Minibinder design against a phage head-tail adaptor protein

The starting design was an 85-residue helical minibinder that lay with its third and fourth helices against the head-tail adaptor protein of an unclassified Caudoviricetes phage, or possibly one domain of that protein.

Target sequence: MIDVAEAIDEEAVQVAWRTFAADTYSHGNLVPGAATPSTLWAMIQPASGRTMSDVPEGLRVEVALVGWSRTSVAVDNEIDYGGETYRVGWVKPWPMGNYTKFAMMKKVAA

Starting binder sequence: SPPPVFSPEEAREIVDSIRRALEREGLELSEETLSELFEILREPGIQIYIFIDTLFGGLDLPPEESERAVRIALEEVEKVYRRKQ

The predicted pose of the binder on its target:
């Protein structure tokens, strides 16, 4: 069997990555979850027809980049790439290839 | 950019092998999907694997059926690839 995750490792770059604790409520007010900064090894490519056909159609117009990593990336994680910050909007865990595919869109100011 | 791994003739052979293997498993691919599969097989090595996974993930199959189809497709690719080694 071809090890897709091993092939991804040869193309991977290291990027800044942030995960977030769950939001909580304090006296009826939303307290956003804390960010935990780390790094991620991922192969990252532009969104295109060939990288996006498994992404749900309703998300495709917003996706700027797709990535693949051995690390379990989650929705709402943040990744810095090429001087921009992106939010992960979709993930597809793929246990056969021992990798996670993810799609991300530019983070916009609220 | 690396050159294509497979010639057009090899890519056609692989598409035919994948079609037959999946038909034995009860999955009939459309001509459009088979055409896209041919184009994927003309890519450099790592992109073939990634785009096959993406292609079958876009067929709206149950996840376990999609995983099986990808495994079958990659096995047929690997048979021809090993022959070139």
């Amino acid at each position: 069997m071809i090890d897709v995750a091993e092939a991804i490792d040869e193309e991977a770059v290291q990027v800044a990555w942030r995960t977030f604790a769950a939001d909580t409520y304090s006296h009826g007010n939303l307290v956003p979850g804390a960010a935990t900064p780390s790094t991620l090894w991922a192969m990252i490519q532009p969104a295109s027809g060939r990288t996006m056909s498994d992404v749900p159609e309703g998300l495709r117009v917003e996706v700027a980049l797709v990535g693949w990593s051995r690390t379990s990336v989650a929705v709402d994680n943040e990744i810095d790439y090429g001087g921009e910050t992106y939010r992960v909007g979709w993930v597809k865990p793929w246990p056969m290839g021992n990798y996670t595919k993810f799609a991300m869109m530019k983070k916009v100011a609220a | 950019s690396p050159p294509p791994v497979f010639s057009p003739e090899e890519a056609r052979e692989i598409v035919d092998s994948i079609r037959r293997a999946l038909e034995r498993e009860g999955l009939e691919l459309s001509e459009e999907t088979l055409s896209e599969l041919f184009e994927i097989l003309r890519e450099p090595g790592i992109q073939i694997y990634i785009f096959i996974d993406t292609l079958f993930g876009g067929l709206d199959l149950p996840p376990e059926e999609s995983e099986r189809a990808v495994r079958i497709a990659l096995e047929e690719v690997e048979k021809v690839y090993r022959r070139k080694q």

On the binder's third helix, Ile46, Tyr49 and Ile50 covered a largely nonpolar target surface that included Ile2, Val4, Ala7, Met43 and Trp68, while Asp53 and Thr54 hydrogen-bonded to the target's Tyr99 and Lys101, respectively. The fourth helix rested on the target's Trp94, Met96 and N-terminus, and the binder's Glu43, in a loop, formed a salt bridge with the target's Arg50.

All structures and all gains or losses in binding were computed, and none was checked by experiment. Each trial made replacements in the best design so far, called the reference, and was compared with it.

Trial 1. Q47M+I50F changed the binder's Gln47, which hydrogen-bonded to the target's Gln45, and Ile50, which lay against the target's Met43 and Trp68. The pair was predicted to improve binding and became the reference. Met47 rested on the target's Met43 and Gln45, while Phe50 kept the old contacts and also reached Val4, Ile8 and Tyr99. Fuller coverage of this nonpolar patch probably helped, though neither replacement was tested alone.

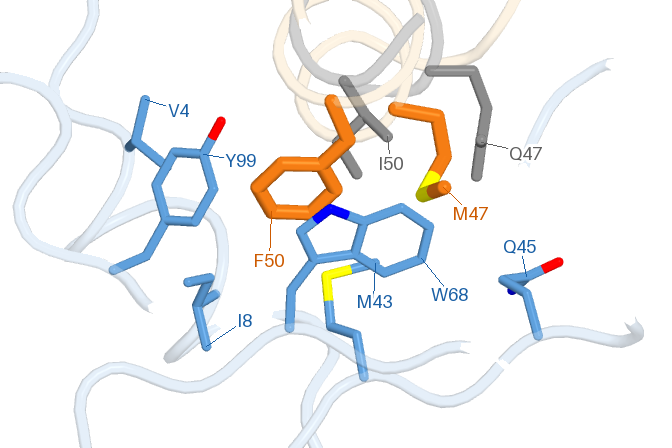
Q47M+I50F is shown with old side chains in gray, new ones in orange and the target's Val4, Ile8, Met43, Gln45, Trp68 and Tyr99 in blue. Only one of the repeated predictions is pictured each time, with dashes for its possible hydrogen bonds; the text follows the consensus of the predictions, so the two can differ.

Trial 2. F50W enlarged the binder's ring that sat among the target's Val4, Ile8, Met43, Trp68 and Tyr99. The variant was predicted to bind worse and was dropped. Trp50 gained the target's Ala7 but lost Tyr99, suggesting that the bulkier indole fitted the hollow less comfortably than a phenyl ring.

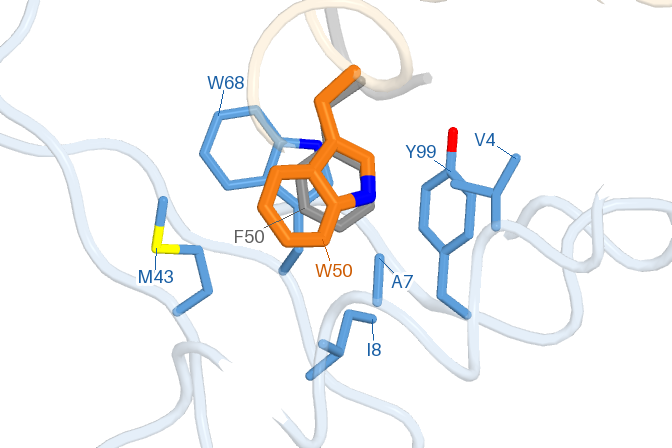
F50W is shown with the target's Val4, Ala7, Ile8, Met43, Trp68 and Tyr99.

Trial 3. F51Y+V77A altered the binder's Phe51, which leaned on the target's Arg50, and Val77, which had no consistent target contact. The pair was predicted to be harmless but brought no gain, so the reference stood. Tyr51 leaned on the same arginine, and Ala77 stayed clear of the target. The added hydroxyl apparently found no useful partner.

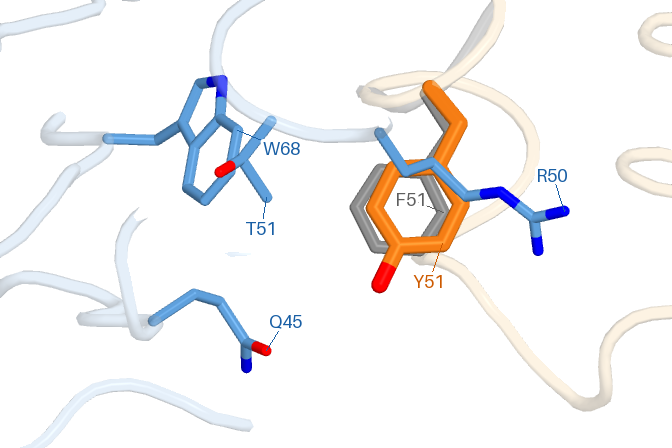
F51Y is shown with the target's Gln45, Arg50, Thr51 and Trp68.

Trial 4. I40Y+D53L replaced the binder's Ile40, which grazed the target's Arg50, and Asp53. The aspartate sat near the like charge of the target's Asp54, but also formed a salt bridge with Lys92, touched Trp94 and hydrogen-bonded to Tyr99. The variant scored far below the reference and was discarded. No reliable pose emerged, so its contacts were unknown. Leucine cannot make the aspartate's polar bonds, a plausible cost, although the bulky Tyr40 may have contributed.

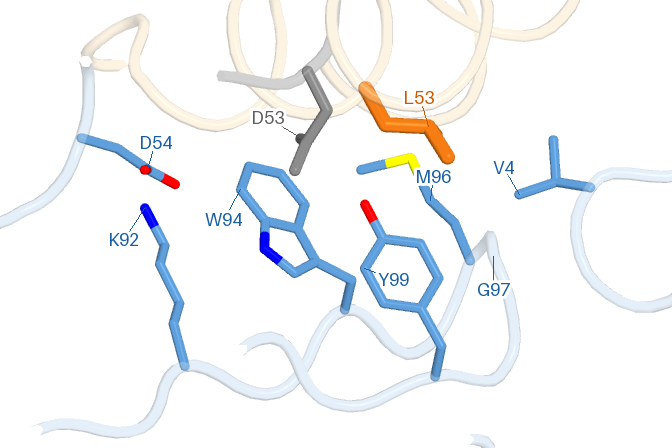
D53L is shown with target residues including Asp54, Lys92, Trp94 and Tyr99.

Trial 5. E67H changed a glutamate on the binder's fourth helix that only brushed the target's Trp94 and Met96 in the reference. It was predicted to improve binding greatly and was carried forward. His67 lay against Trp94 and hydrogen-bonded to it. The binder's Tyr49 and Phe50 gained the target's Ala7, and Asp53 gained a hydrogen bond to the target's Trp68, while the binder's Val70 and Arg71 left Trp94 and Met96, respectively. A polar ring probably suited the tryptophan better than a carboxylate and helped the third helix settle.

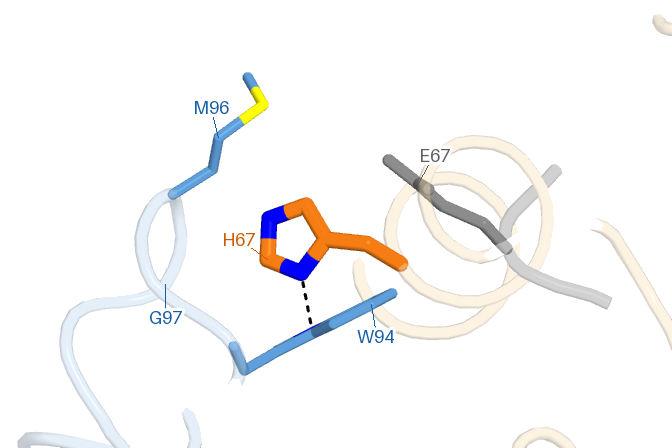
E67H is shown with the target's Trp94, Met96 and Gly97.

Trial 6. G58M added a long side chain where the binder's Gly58 had only skimmed the target's Ser53 and Asp54. It was predicted to be harmful and was not kept. Met58 contacted both residues, but the binder's Thr54 lost its backbone hydrogen bond with the target's Ser53. The methionine may have crowded this polar loop.

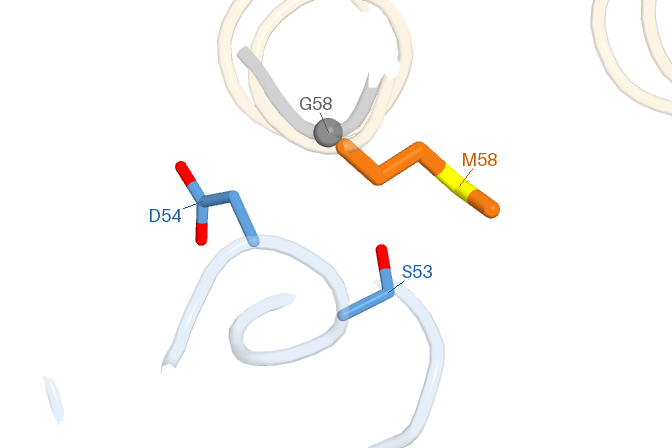
G58M is shown with the target's Ser53 and Asp54.

Trial 7. Y49E+H67E put glutamates in place of the binder's Tyr49, which covered the target's Ile2 and Ala7, and His67, which bonded to the target's Trp94. The variant was expected to be a much weaker binder and was rejected. It could not be placed reliably on the target. Undoing the replacement from trial 5 was a likely cost, and a charge beside nonpolar Ile2 and Ala7 may have added another.

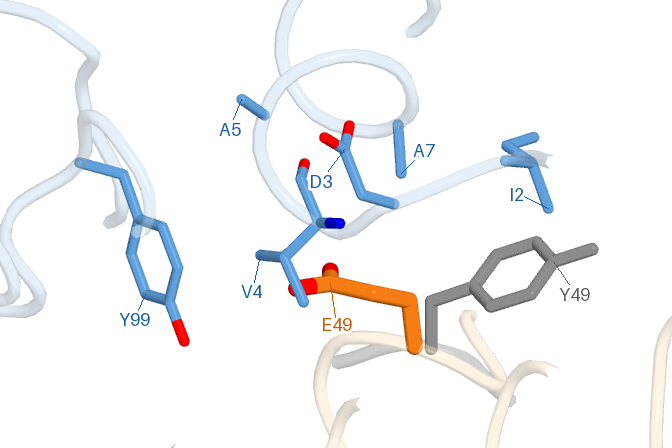
Y49E is shown overlaid on the reference pose, with target residues including Ile2, Val4 and Ala7.

Trial 8. E43G+I46L changed the binder's Glu43, which lay along the target's Arg50 in a salt bridge, and Ile46, which touched the target's Ala7 and Glu11. Together they were predicted to impair binding severely, and neither was kept. Gly43 made no lasting contact, and Leu46 retained only Glu11. The missing salt bridge was a likely cause, though its effect could not be separated from that of the leucine.

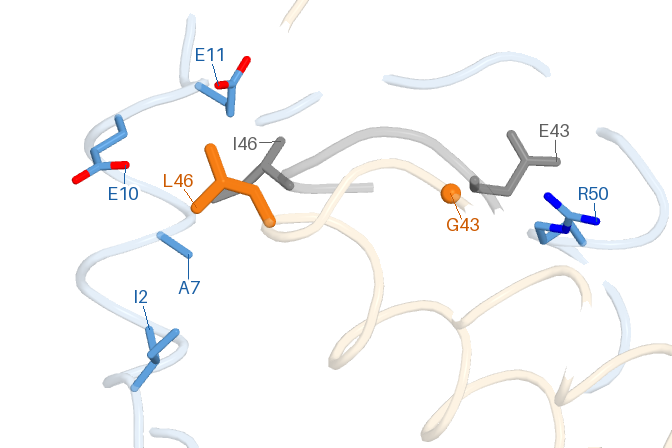
E43G+I46L is shown with the target's Ile2, Ala7, Glu10, Glu11 and Arg50.

Trial 9. I46L+H67V replaced the binder's Ile46, beside the target's Ala7 and Glu11, and His67, beside the target's Trp94. This variant was predicted to bind far worse, leaving the reference in place. No dependable pose was found. Valine offers neither a ring nor a side-chain hydrogen bond to the tryptophan, which may explain the loss, but Leu46 was also present in the poor variant of trial 8.

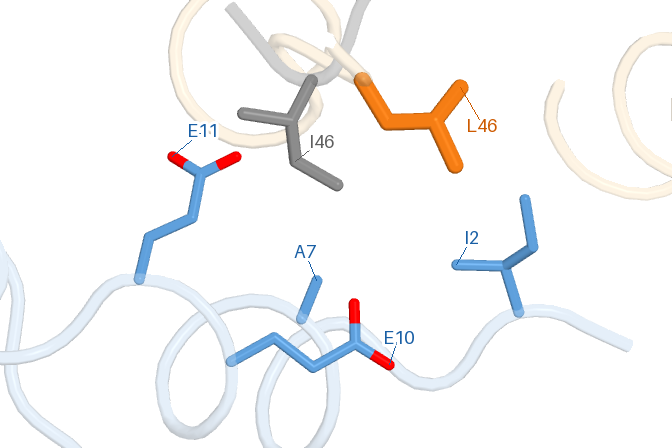
I46L is shown with the target's Ile2, Ala7, Glu10 and Glu11.

Trial 10. M47H+H67M exchanged the binder's Met47, which rested on the target's Met43 and Gln45, and His67, the partner of the target's Trp94. The swap was predicted to be very harmful and was set aside. Its pose was too uncertain to read contacts from. Another large loss on removing His67 supported that residue's importance, although the more polar His47 could have shared the blame.

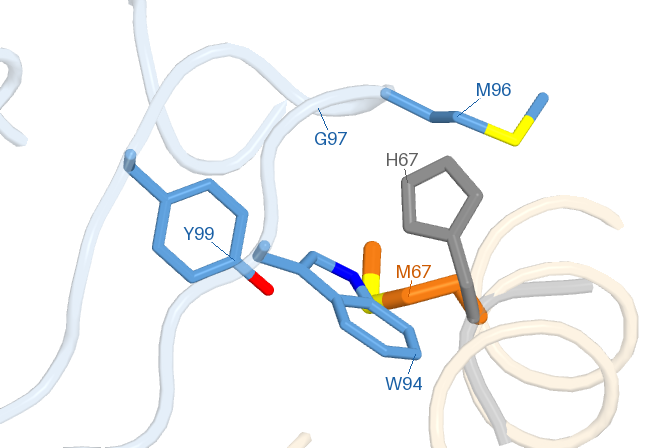
H67M is shown overlaid on the reference pose, with the target's Trp94, Met96, Gly97 and Tyr99.

Trial 11. E36Q+Y49E neutralized the binder's Glu36, which also formed a salt bridge with the target's Arg50, and put a charge in place of Tyr49, which covered the target's Ile2 and Ala7. The variant scored far below the reference and was dropped. Neither new residue held a target contact, and the binder shifted. Its Ile46 left the target's Ala7, its Asp53 lost the salt bridge to Lys92, and its Thr54 parted from Arg50. Giving up both a charge pair and nonpolar cover probably loosened the fit.

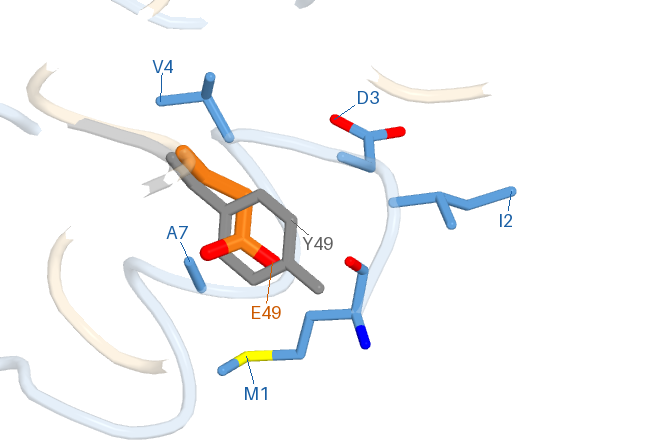
Y49E is shown with the target's Met1, Ile2, Asp3, Val4 and Ala7.

Trial 12. E43M substituted an uncharged chain for the binder's Glu43, which both lay along and paired with the target's Arg50. It was predicted to impair binding severely and was rejected. The methionine still touched the arginine, but without a salt bridge. The binder's Val70 and Arg71 regained the target's Trp94 and Met96, while the binder's Asp53 lost its bond to Trp68 and Thr54 lost touch with Arg50. Consistent with trial 8, this position seemed to need the negative charge, since contact alone did not suffice.

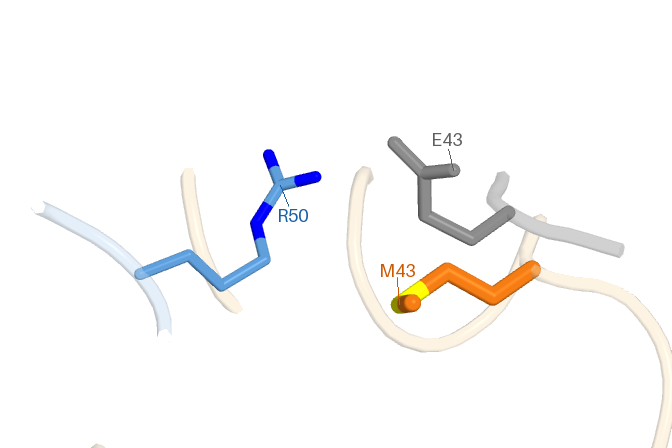
E43M is shown with the target's Arg50.

Trial 13. E39Q+M47L altered the binder's Glu39, at the fringe of the target's Arg50, and Met47, which rested on the target's Met43 and Gln45. Predicted binding was essentially unchanged, and the reference was retained. Gln39 remained marginal, and Leu47 only brushed the methionine's partners. Neither this peripheral charge nor close contact at position 47 appeared essential.

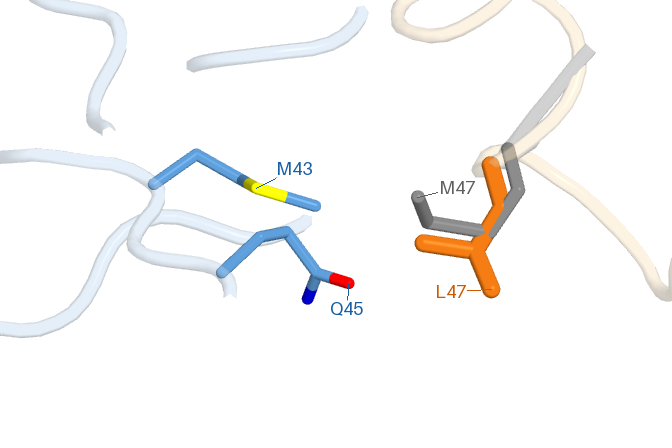
M47L is shown with the target's Met43 and Gln45.

Trial 14. F50P replaced the binder's phenyl ring lying among the target's Val4, Ala7, Ile8, Met43 and Trp68. The variant was expected to be a far weaker binder and was discarded. Pro50 reached only Met43 and Trp68. The binder's Asp53 also lost its bond to Trp68, and its Thr54 left the target's Arg50. Proline probably underfilled the hollow and, lacking a backbone amide hydrogen, may have strained the helix.

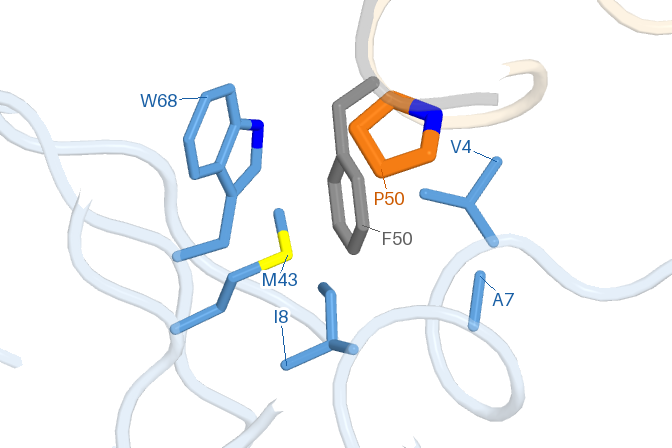
F50P is shown with the target's Val4, Ala7, Ile8, Met43 and Trp68.

Trial 15. F51L+G57H changed the binder's Phe51, against the target's Arg50 and Thr51, and Gly57, which only grazed the target's Asp54 and Lys92. The pair was predicted to be helpful and became the reference. Leu51 kept the phenylalanine's partners, while His57 lay against the target's Trp94 and hydrogen-bonded to it. The binder's Glu43 no longer lay along Arg50 but kept the salt bridge, its Met47 left the target's Met43, and its Asp53 lost the bridge to Lys92. The new histidine contact plausibly outweighed these losses, though the leucine may also have helped.

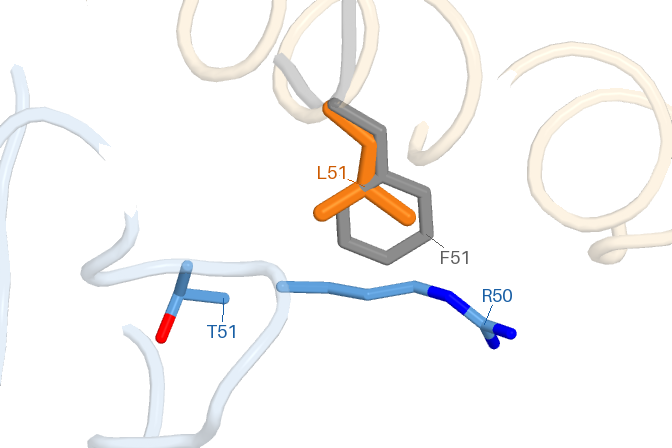
F51L is shown with the target's Arg50 and Thr51.

Trial 16. G58M was tried on the new reference, where the binder's Gly58 still skimmed the target's Ser53 and Asp54. It was predicted to bind much worse and was not kept. Met58 contacted both, and the binder's Asp53 moved away from the like charge of the target's Asp54, but the binder's Thr54 no longer rested on the target's Thr51 and Ser53. As in trial 6, added bulk seemed to pry the threonine from the loop.

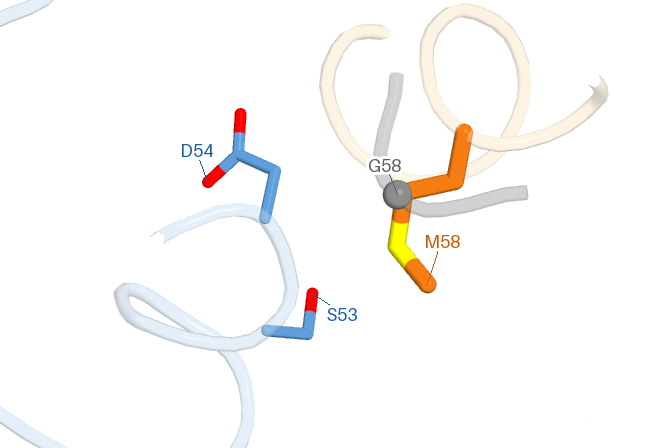
G58M is shown with the target's Ser53 and Asp54.

Trial 17. Y49V+V70I shrank the binder's Tyr49, over the target's Ile2 and Ala7, and enlarged Val70, which lightly touched the target's Val4. The variant scored far below the reference and was rejected. No trustworthy pose was obtained. Valine may have been too short to cover the tyrosine's patch, which would fit the losses with glutamate there, but an effect of Ile70 could not be excluded.

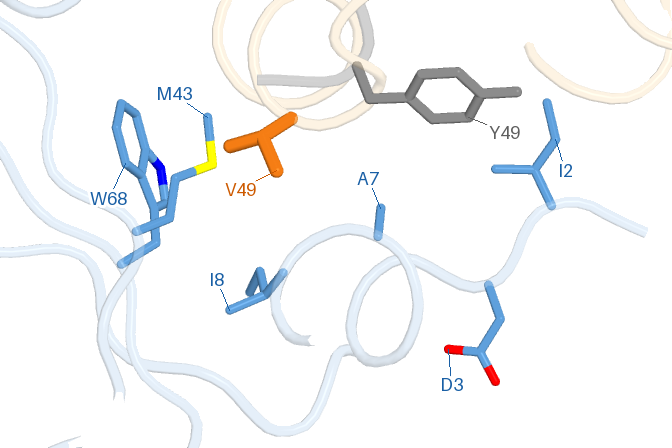
Y49V is shown with target residues including Ile2, Asp3, Ala7 and Ile8.

Trial 18. T33V+I46H replaced the binder's Thr33, which had no regular target contact, and Ile46, which touched the target's Ala7, Glu10 and Glu11. The variant scored about level with the reference and was not adopted. Val33 stayed off the target, His46 kept only Glu11, and the binder's Phe50 also reached that glutamate. Position 46 therefore seemed not to require contact with Ala7 or a strictly nonpolar side chain.

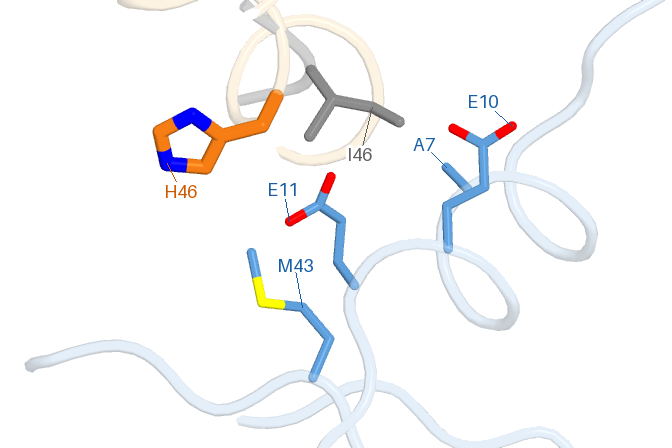
I46H is shown with the target's Ala7, Glu10, Glu11 and Met43.

The best design came from trial 15 and carried Q47M+I50F+F51L+G57H+E67H. It was predicted to bind far better than the start, with a confidently modelled interface.

Final binder sequence: SPPPVFSPEEAREIVDSIRRALEREGLELSEETLSELFEILREPGIMIYFLIDTLFHGLDLPPEESHRAVRIALEEVEKVYRRKQ

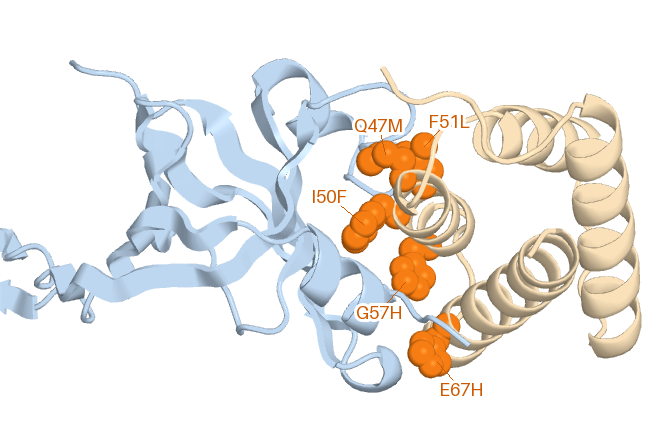
The final complex is shown with the target in pale blue, the binder in pale orange and the side chains that differ from the start as orange spheres.

For this target, the predictions favored a phenyl ring at binder position 50, filling the hollow formed by the target's Val4, Ala7, Ile8, Met43 and Trp68. They also favored histidines at binder positions 57 and 67 beside the target's Trp94 and Met96. In the final model His57 held the hydrogen bond to Trp94 and His67 rested on Met96, though only His67 had been tested alone.

The target's Arg50 called for an acid at binder position 43, with the binder's Glu36 as another partner. The binder's Asp53 bonded to the target's Trp68 and Tyr99, its Thr54 bonded to Lys101, and its Tyr49 covered Ile2 and Ala7. Keeping Glu36, Tyr49 and Asp53 looked prudent, but that evidence came from paired replacements. Binder positions 47 and 51 accepted more than one largely nonpolar side chain, and position 46 accepted histidine.

The predictions argued against tryptophan or proline at binder position 50, loss of the charge at 43, removal of the histidine at 67, and a bulky replacement for the glycine at 58, where the target's polar loop appeared to need room.